User: What surface does this antibody Fv cover on its target, a PilZ domain-containing protein from Pontibacillus?

Target: MYYKRNEPFRYTFGTPISGVIQKAESEKEPHTYEAKILDLSQHGAKIEVVHTEKWDSDTPVLIQFTLLEEEFVANGIVKWHKLLGSTHLYGLDLETSEEWRKSLINTLKQVARNNL

Starting design: VH: QVQLQQSDAELVKPGASVKISCKASGYTFNANSAHWAKQKPEQGLEWIGYINLEFRVTKYNEKFKGKATLTADKSSSTAYMQLNSLTSEDSAVYFCKRAGKGHWGQGTTLTVSS VL: DIQMTQSPASLSVSVGETVTITCRASENINKKIAWYQQKQGKSPQLLVYAASILVDGVPSRFSGSGSGTQYSLKINSLQSEDFGSYYCQHSDIFLITFGGGTRLEIK

Computed backbone of the complex, before any changes:
């Protein structure tokens, strides 16, 4: 399954978590932007970025965030984009391994258990 | 579970260089990042820097710019720290941290002696 | 950069006593703090993360608390194996900041 924003397990954060994102596969050192992660699932993320670029659908990206001291890094693609002033809202499809997904789900259960 | 193996203790002369390694095994999705820290005898932990090959980011504590150089090899899951122009002030235990919650390597003791 | 001020620098206490170690961050770190124990000649071992979450296997006599800029590690009914050094650590994206450490010694 791919392009799933409706996955059975989706976690929406009460307070967005901080991460970083960059355009993938750049020949030069790409700019790393701060991102606010609004929700996560095993295969997707919804994020906000304040930047001057515009990333259209199918733009390859690399995202990193930390949850409960566990680092998560994933390649992905922009699935959709919405602009509100200088704030870009992106829906991402993430390329994830089974190990990555297991770790994420376990970590999100801890986040929920501890009201974080 | 991730296992970290740092290279063996080093005894070197002032002015030399050393390259300390930190190999990760049993972990596959974040193997290309590392933090490094220094601890002199009877003293606290001091952050040196961070490398992440995926983001092509290397960050240094300003105190260690020019002293330390961080690199990594994706194929062997090994992070490296080279220390140059060694003096007695560089004698310490050096720790790496790779992917994994709070998991630091066993440390590599460096002794710089004339 | 964020500074972490840890106190006290050392304590001399007896088995069975209760100990509190504090860390003050130079700005709000939103509970992004961990506590480590380090025995002589060993690597740091994680006790608490996210200010208050105990690592599996760590004895329940350890607890972390705090918010904003003020954080504490508490050890109830100190045991002989608890002596050593303790460090708070703040992690941000790409960065780590350590507190100065607390050496906990047998009285």
């Amino acid at each position: 399954m791919y392009y799933k924003r409706n996955e059975p397990f989706r976690y929406t954060f009460g307070t967005p978590i901080s991460g970083v994102i960059q355009k993938a596969e750049s020949e030069k050192e790409p700019h790393t932007y701060e991102a606010k992660i609004l929700d996560l699932s095993q295969h997707g993320a919804k994020i906000e970025v304040v930047h001057t670029e515009k990333w259209d659908s199918d733009t390859p990206v690399l995202i990193q965030f930390t949850l409960l001291e566990e680092e998560f890094v994933a390649n992905g693609i922009v699935k959709w984009h919405k602009l509100l002033g200088s704030t870009h809202l992106y829906g991402l499809d993430l390329e994830t391994s089974e190990e990555w997904r297991k770790s994420l789900i376990n970590t999100l259960k801890q986040v929920a258990r501890n009201n974080l | 579970q991730v296992q970290l193996q740092q290279s063996d203790a080093e005894l070197v002369k002032p002015g030399a260089s050393v390259k300390i390694s930190c190999k990760a095994s049993g972990y596959t999705f974040n193997a290309n990042s590392a933090h490094w820290a220094k601890q002199k005898p009877e003293q606290g932990l001091e952050w040196i820097g961070y490398i992440n090959l995926e983001f092509r980011v290397t960050k240094y504590n300003e105190k260690f710019k020019g002293k330390a150089t961080l690199t990594a090899d994706k194929s062997s899951s090994t992070a490296y720290m080279q220390l140059n122009s060694l003096t007695s002030e560089d004698s310490a235990v050096y720790f790496c941290k790779r992917a994994g919650k709070g998991h630091w390597g066993q440390g590599t003791t460096l002794t710089v002696s004339s | 950069d964020i500074q972490m001020t840890q106190s006290p620098a050392s304590l001399s206490v007896s088995v069975g006593e209760t100990v509190t170690i504090t860390c003050r961050a130079s700005e709000n770190i939103n509970k992004k703090i961990a506590w480590y124990q380090q025995k002589q000649g060993k690597s740091p071992q994680l006790l608490v993360y996210a200010a208050s979450i105990l690592v599996d296997g760590v004895p329940s006599r350890f607890s972390g608390s705090g918010s904003g800029t003020q954080y504490s590690l508490k050890i109830n009914s100190l045991q002989s194996e608890d002596f050593g050094s303790y460090y708070c650590q703040h992690s941000d994206i790409f960065l780590i900041t350590f507190g100065g450490g607390t050496r906990l010694e047998i009285k």

Advisor: It covers several strands, where V20, L62 and V73 lie among the polar Q22, Q64 and E71, and extends over the L68 and E69 loop to helix residues including Q110 and N114. All structures and outcomes here are computed predictions, with no assay behind them. Binder residues carry H: or L: for heavy or light chain, target residues have no prefix, and numbering is sequential along each chain. The baseline is the best design so far.

User: Should I expect H:K101H+L:I53Y to leave binding intact, or change it?

Advisor: Expect a large change for the worse, so the baseline stays. H:H101 trades lysine's packing against E69 for a backbone hydrogen bond. In CDR-L2, tyrosine reaches N114 and L116 but gives up isoleucine's contact with L68. Losing that hydrophobic contact may matter, though the edits cannot be separated.

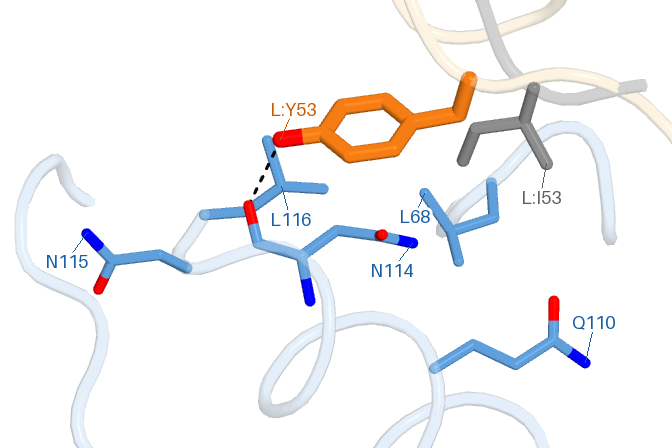
L:I53Y is shown with the old side chain gray, the new one orange, and target residues including L68, N114 and L116 blue. Each close-up shows one of several predicted models, with close polar atoms joined by dashes; only those that persist from model to model count as bonds in the text.

User: What consequence does H:N32H+H:F55L+H:V57L have?

Advisor: Predicted binding becomes stronger, and this mutant becomes the baseline. In CDR-H2, H:L55 covers less of the strands than phenylalanine but retains L62, Q64, V73 and the backbone hydrogen bond to Q22. The longer H:L57 settles against T32, while H:H32 only grazes E71. H:S33 and H:A99 also gain contacts with E71. The loops may fit better together, but no single edit earns the credit.

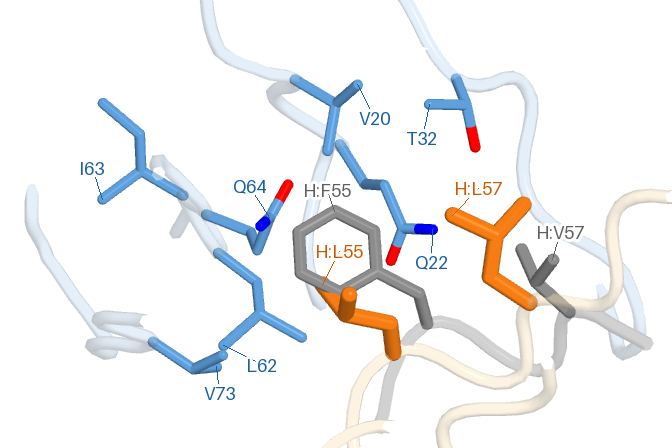
H:F55L+H:V57L is shown with target Q22, T32, L62, Q64 and V73.

User: How does H:L55F+H:K101A stack up against the baseline?

Advisor: Behind it in the predictions. The restored phenylalanine reaches V20, I21 and I63 but leaves V73. In CDR-H3, alanine removes lysine's salt bridge to E70 and most of its contact with E69 and E70. Either the added bulk or the loss of a long, positive side chain could be responsible.

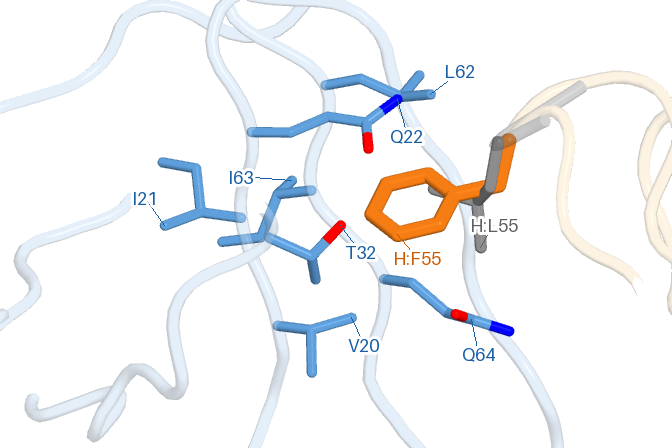
H:L55F is shown with target V20, Q22, L62 and Q64.

User: If H:K101R were adopted, would it be worth keeping?

Advisor: Not especially; computed binding barely changes, so lysine stays. Arginine preserves the packing and the E70 salt bridge, adding hydrogen bonds to Q110 and the backbones of L68 and E69. Either positive residue seems to suit this acidic patch, and the extra bonds bring no evident benefit.

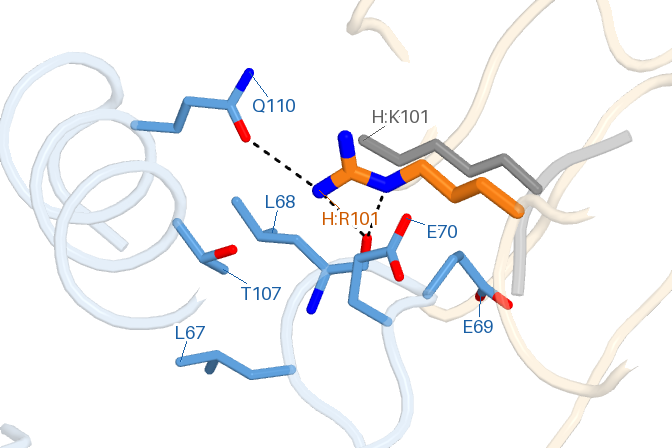
H:K101R is shown with target L68, E69, E70 and Q110.

User: Should I expect L:I53A+L:S91A+L:I93F to change binding?

Advisor: Yes, it is predicted to be much weaker. L:A53 is too short to reach L68 and N114. In CDR-L3, L:A91 loses a glancing contact with E69, while L:F93 keeps S18 and E34 and exchanges G19 for V20. Uncovering L68 is a plausible cost, but the other edits may contribute.

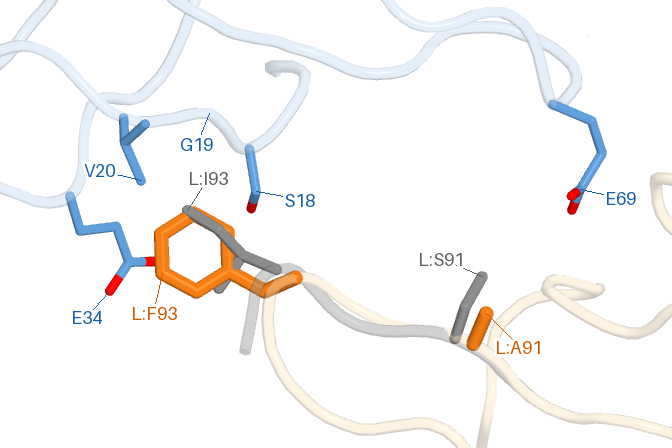
L:S91A+L:I93F is shown with target S18, V20, E34 and E69.

User: What does H:N52L do to binding?

Advisor: Modelled binding strengthens, and the edit joins the baseline. The CDR-H2 asparagine only brushes E71 and V73, whereas leucine rests against V73 and takes over Q64 from H:L55. A nonpolar side chain of similar size probably fits better beside the exposed valine.

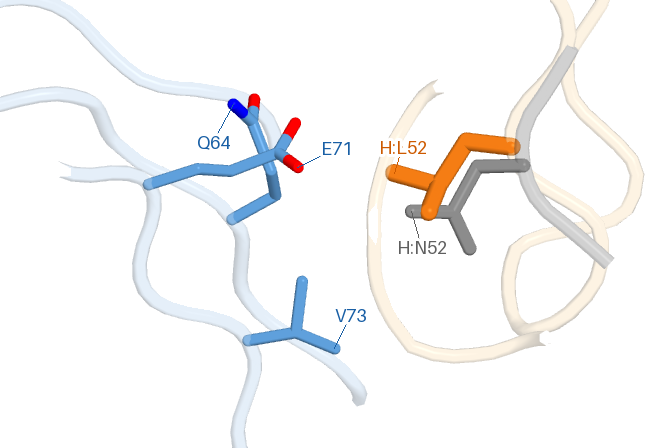
H:N52L is shown with target Q64, E71 and V73.

User: How does H:L52K+L:I93R compare with the baseline?

Advisor: Far behind it in predicted binding. Both new residues form salt bridges, H:K52 with E71 and L:R93 with E34. However, H:52 stops packing against Q64 and V73, and L:93 leaves S18, G19 and V20. Surface charge pairs compete with water and may not repay the lost packing.

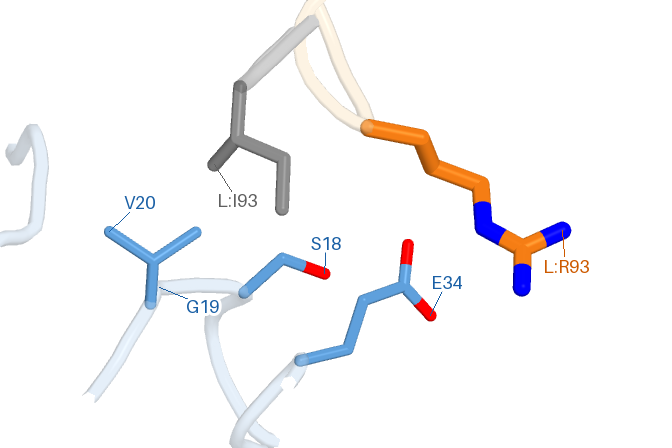
L:I93R is shown with target S18, G19, V20 and E34.

User: Would H:G100R+L:I53T be worth keeping?

Advisor: No, predicted binding declines sharply. Arginine at H:100 only skims E69, as glycine does, and may restrict the CDR-H3 backbone. The smaller, more polar L:T53 loses L68 and hardly reaches N114. Either edit could account for the drop.

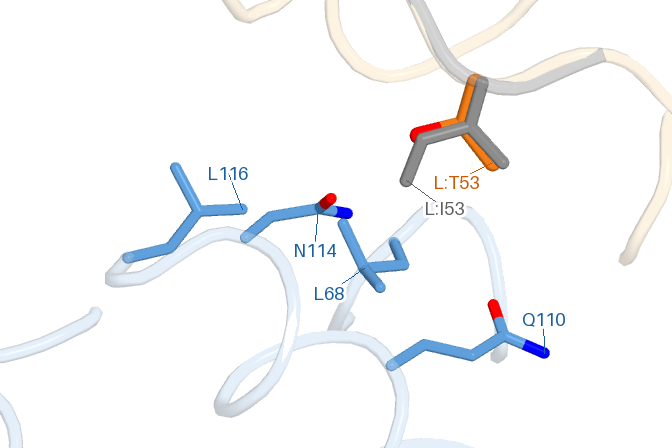
L:I53T is shown with target L68, Q110 and N114.

User: Should I expect H:S33N+H:A99K+L:I93V to leave binding intact?

Advisor: No, expect it to weaken greatly. H:N33 still hydrogen-bonds to E71 but loses the backbone bond that serine makes. H:K99 lies against T66 instead of E71, and the shorter L:V93 gives up S18 and E34. Larger residues may crowd E71, although this mutant does not isolate that effect.

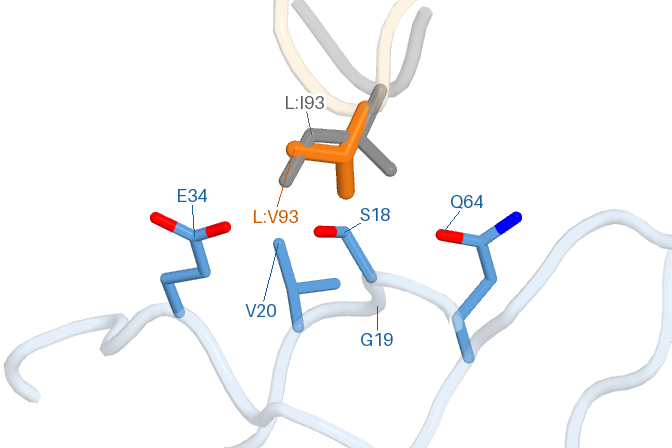
L:I93V is shown with target S18, G19, V20 and E34.

User: What consequence does L:K31Q have?

Advisor: Essentially none is predicted, and the baseline stays. Neither side chain at this CDR-L1 position makes a lasting contact with the target, which probably explains why removing the charge matters so little.

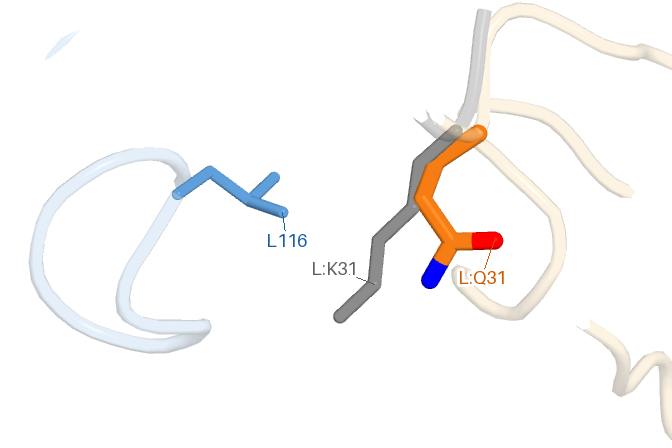
L:K31Q is shown with target L116.

User: How does L:F94Y stack up?

Advisor: Roughly level in the predictions, so it is not kept. Both rings sit against V20 from CDR-L3, and the added hydroxyl finds no target partner. H:L57 loses its T32 contact without an evident net cost.

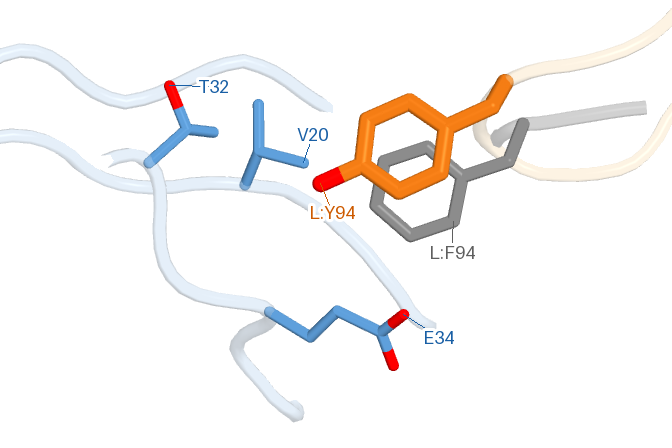
L:F94Y is shown with target V20, T32 and E34.

User: If H:A31F+H:E54K were adopted, would it be worth keeping?

Advisor: Yes, computed binding improves, and both edits enter the baseline. In CDR-H1, phenylalanine packs against V73, which alanine scarcely reaches. H:K54 keeps V73 and adds L62, without forming a salt bridge. Fuller cover of this hydrophobic patch may help, as may removing a negative charge near an acidic surface, but each edit's share is unknown.

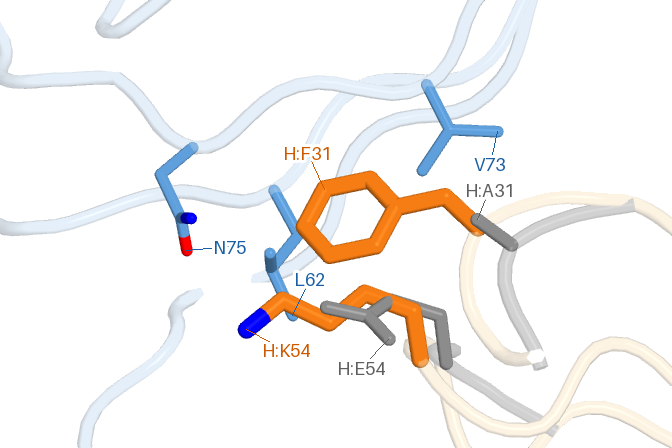
H:A31F+H:E54K is shown with target L62, V73 and N75.

User: Should I expect H:F31Y to leave binding intact, or change it?

Advisor: Expect it to stay intact, so phenylalanine remains. Tyrosine keeps the V73 contact and adds a hydrogen bond to N75. The ring seems to be the useful part, with the new bond perhaps only replacing one to water.

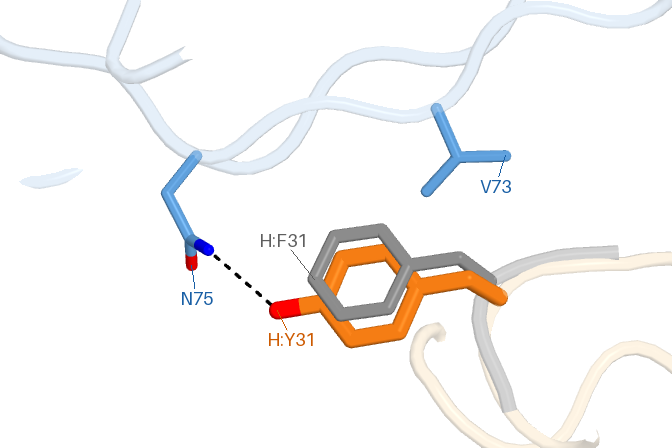
H:F31Y is shown with target V73 and N75.

User: What effect does L:Y49F have?

Advisor: Predicted binding is about the same, and tyrosine stays. This framework residue still lies against L68 and E69 but loses its hydrogen bond to Q110, suggesting that the hydroxyl contributes little.

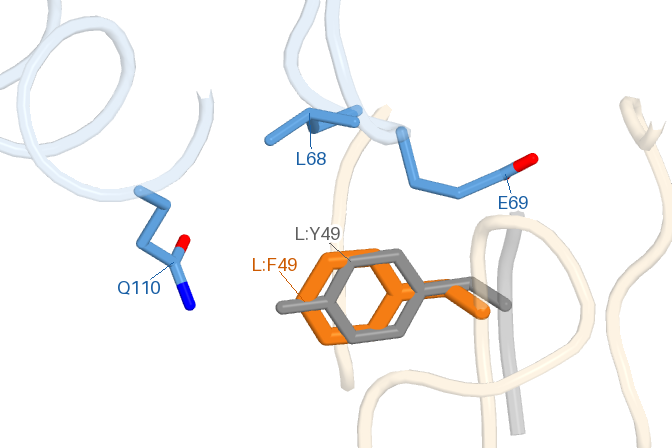
L:Y49F is shown with target L68, E69 and Q110.

User: Where does L:Y49K stand against the baseline?

Advisor: Roughly level in modelled binding, and it is not adopted. Lysine keeps the L68 contact and the Q110 hydrogen bond but leaves E69. H:K101 also loses its E69 packing and E70 salt bridge, so that bridge appears dispensable here.

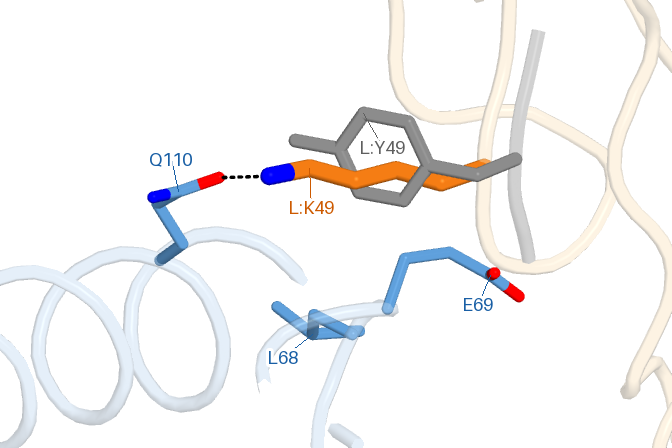
L:Y49K is shown with target L68, E69 and Q110.

User: Would L:I93N be worth adopting?

Advisor: Not especially; predicted binding hardly moves, so isoleucine stays. Asparagine exchanges packing against S18 and E34 for hydrogen bonds to Q64 and T66. Nearby, L:F94 replaces H:L52 against Q64, and L:S91 bonds to E69. The gains and losses seem to balance, so L:93 need not be hydrophobic.

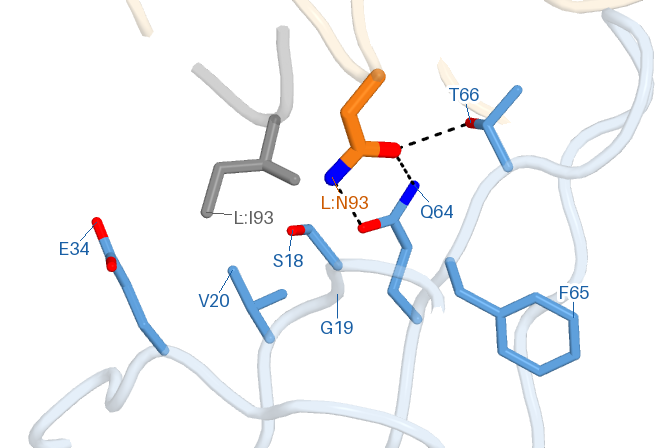
L:I93N is shown with target S18, E34, Q64 and T66.

User: Should I expect H:K54Y+H:G100R to change binding?

Advisor: Yes, expect a change for the worse. H:Y54 keeps L62 and hydrogen-bonds to N75 but leaves V73, while H:R100 forms a salt bridge with E70. Uncovering V73 or sacrificing glycine's flexibility may outweigh the new polar contacts.

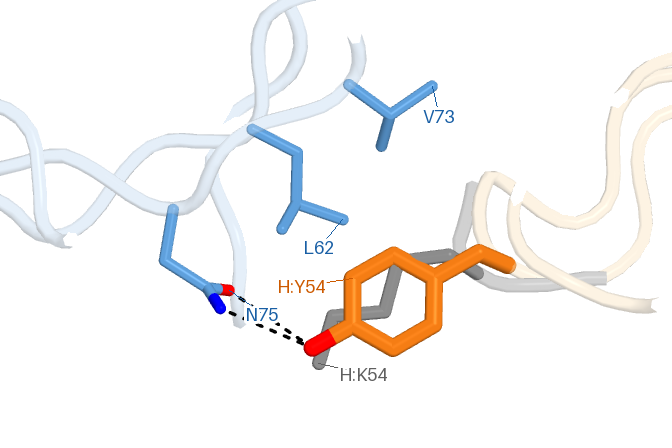
H:K54Y is shown with target L62, V73 and N75.

User: What consequence does H:S33H have?

Advisor: Computed binding becomes weaker, so serine stays. Histidine preserves the hydrogen bonds to E71 and adds packing there, but H:L52 and H:K54 both lose V73, and H:K101 stops packing against E70. The larger ring probably pushes neighbouring loops out of place.

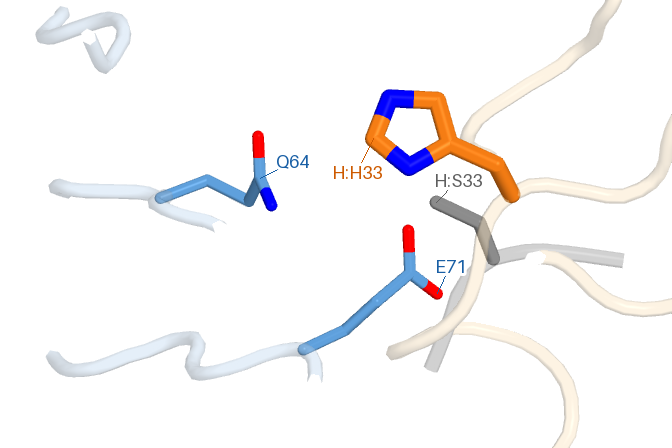
H:S33H is shown with target Q64 and E71.

User: Which design comes out best overall?

Advisor: The one carrying H:A31F+H:N32H+H:N52L+H:E54K+H:F55L+H:V57L, with the light chain unchanged. It is predicted to bind far better than the start, and its interface is modelled with confidence.

Final design: VH: QVQLQQSDAELVKPGASVKISCKASGYTFNFHSAHWAKQKPEQGLEWIGYILLKLRLTKYNEKFKGKATLTADKSSSTAYMQLNSLTSEDSAVYFCKRAGKGHWGQGTTLTVSS VL: DIQMTQSPASLSVSVGETVTITCRASENINKKIAWYQQKQGKSPQLLVYAASILVDGVPSRFSGSGSGTQYSLKINSLQSEDFGSYYCQHSDIFLITFGGGTRLEIK

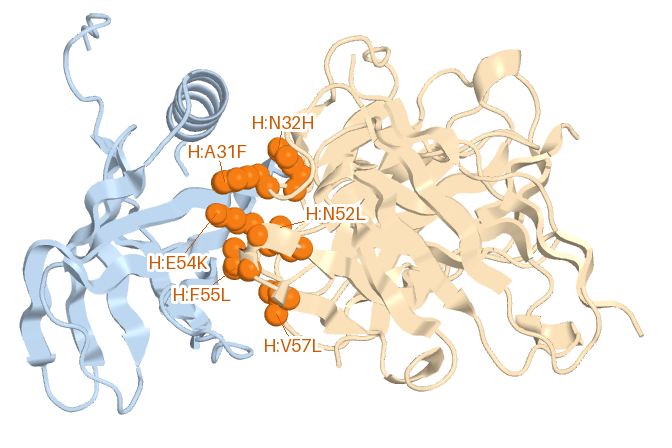
The whole final complex is shown with the target pale blue, the binder pale orange, and side chains that differ from the start as orange spheres.

User: What does this target want from a binder?

Advisor: The predictions favor nonpolar packing over V73, L62 and neighbouring Q64. Leucine at H:52 has the clearest support. An aromatic ring at H:31, lysine at H:54 and leucines at H:55 and H:57 belong to favorable combinations. Beside E71, the predictions favor a small hydrogen-bonding serine at H:33 and, less certainly, alanine at H:99. Lysine or arginine at H:101 suits E69 and E70.

On the light chain, they favor keeping L:I53 against L68 and N114, although its replacements all come with other edits. There is more freedom elsewhere: L:49 accepts tyrosine, phenylalanine or lysine against L68, L:94 phenylalanine or tyrosine against V20, and L:93 isoleucine or asparagine.

They argue against bulk at H:33, possibly against arginine at H:100, and against giving up packing on V73 or L68 to gain a salt bridge or hydrogen bond.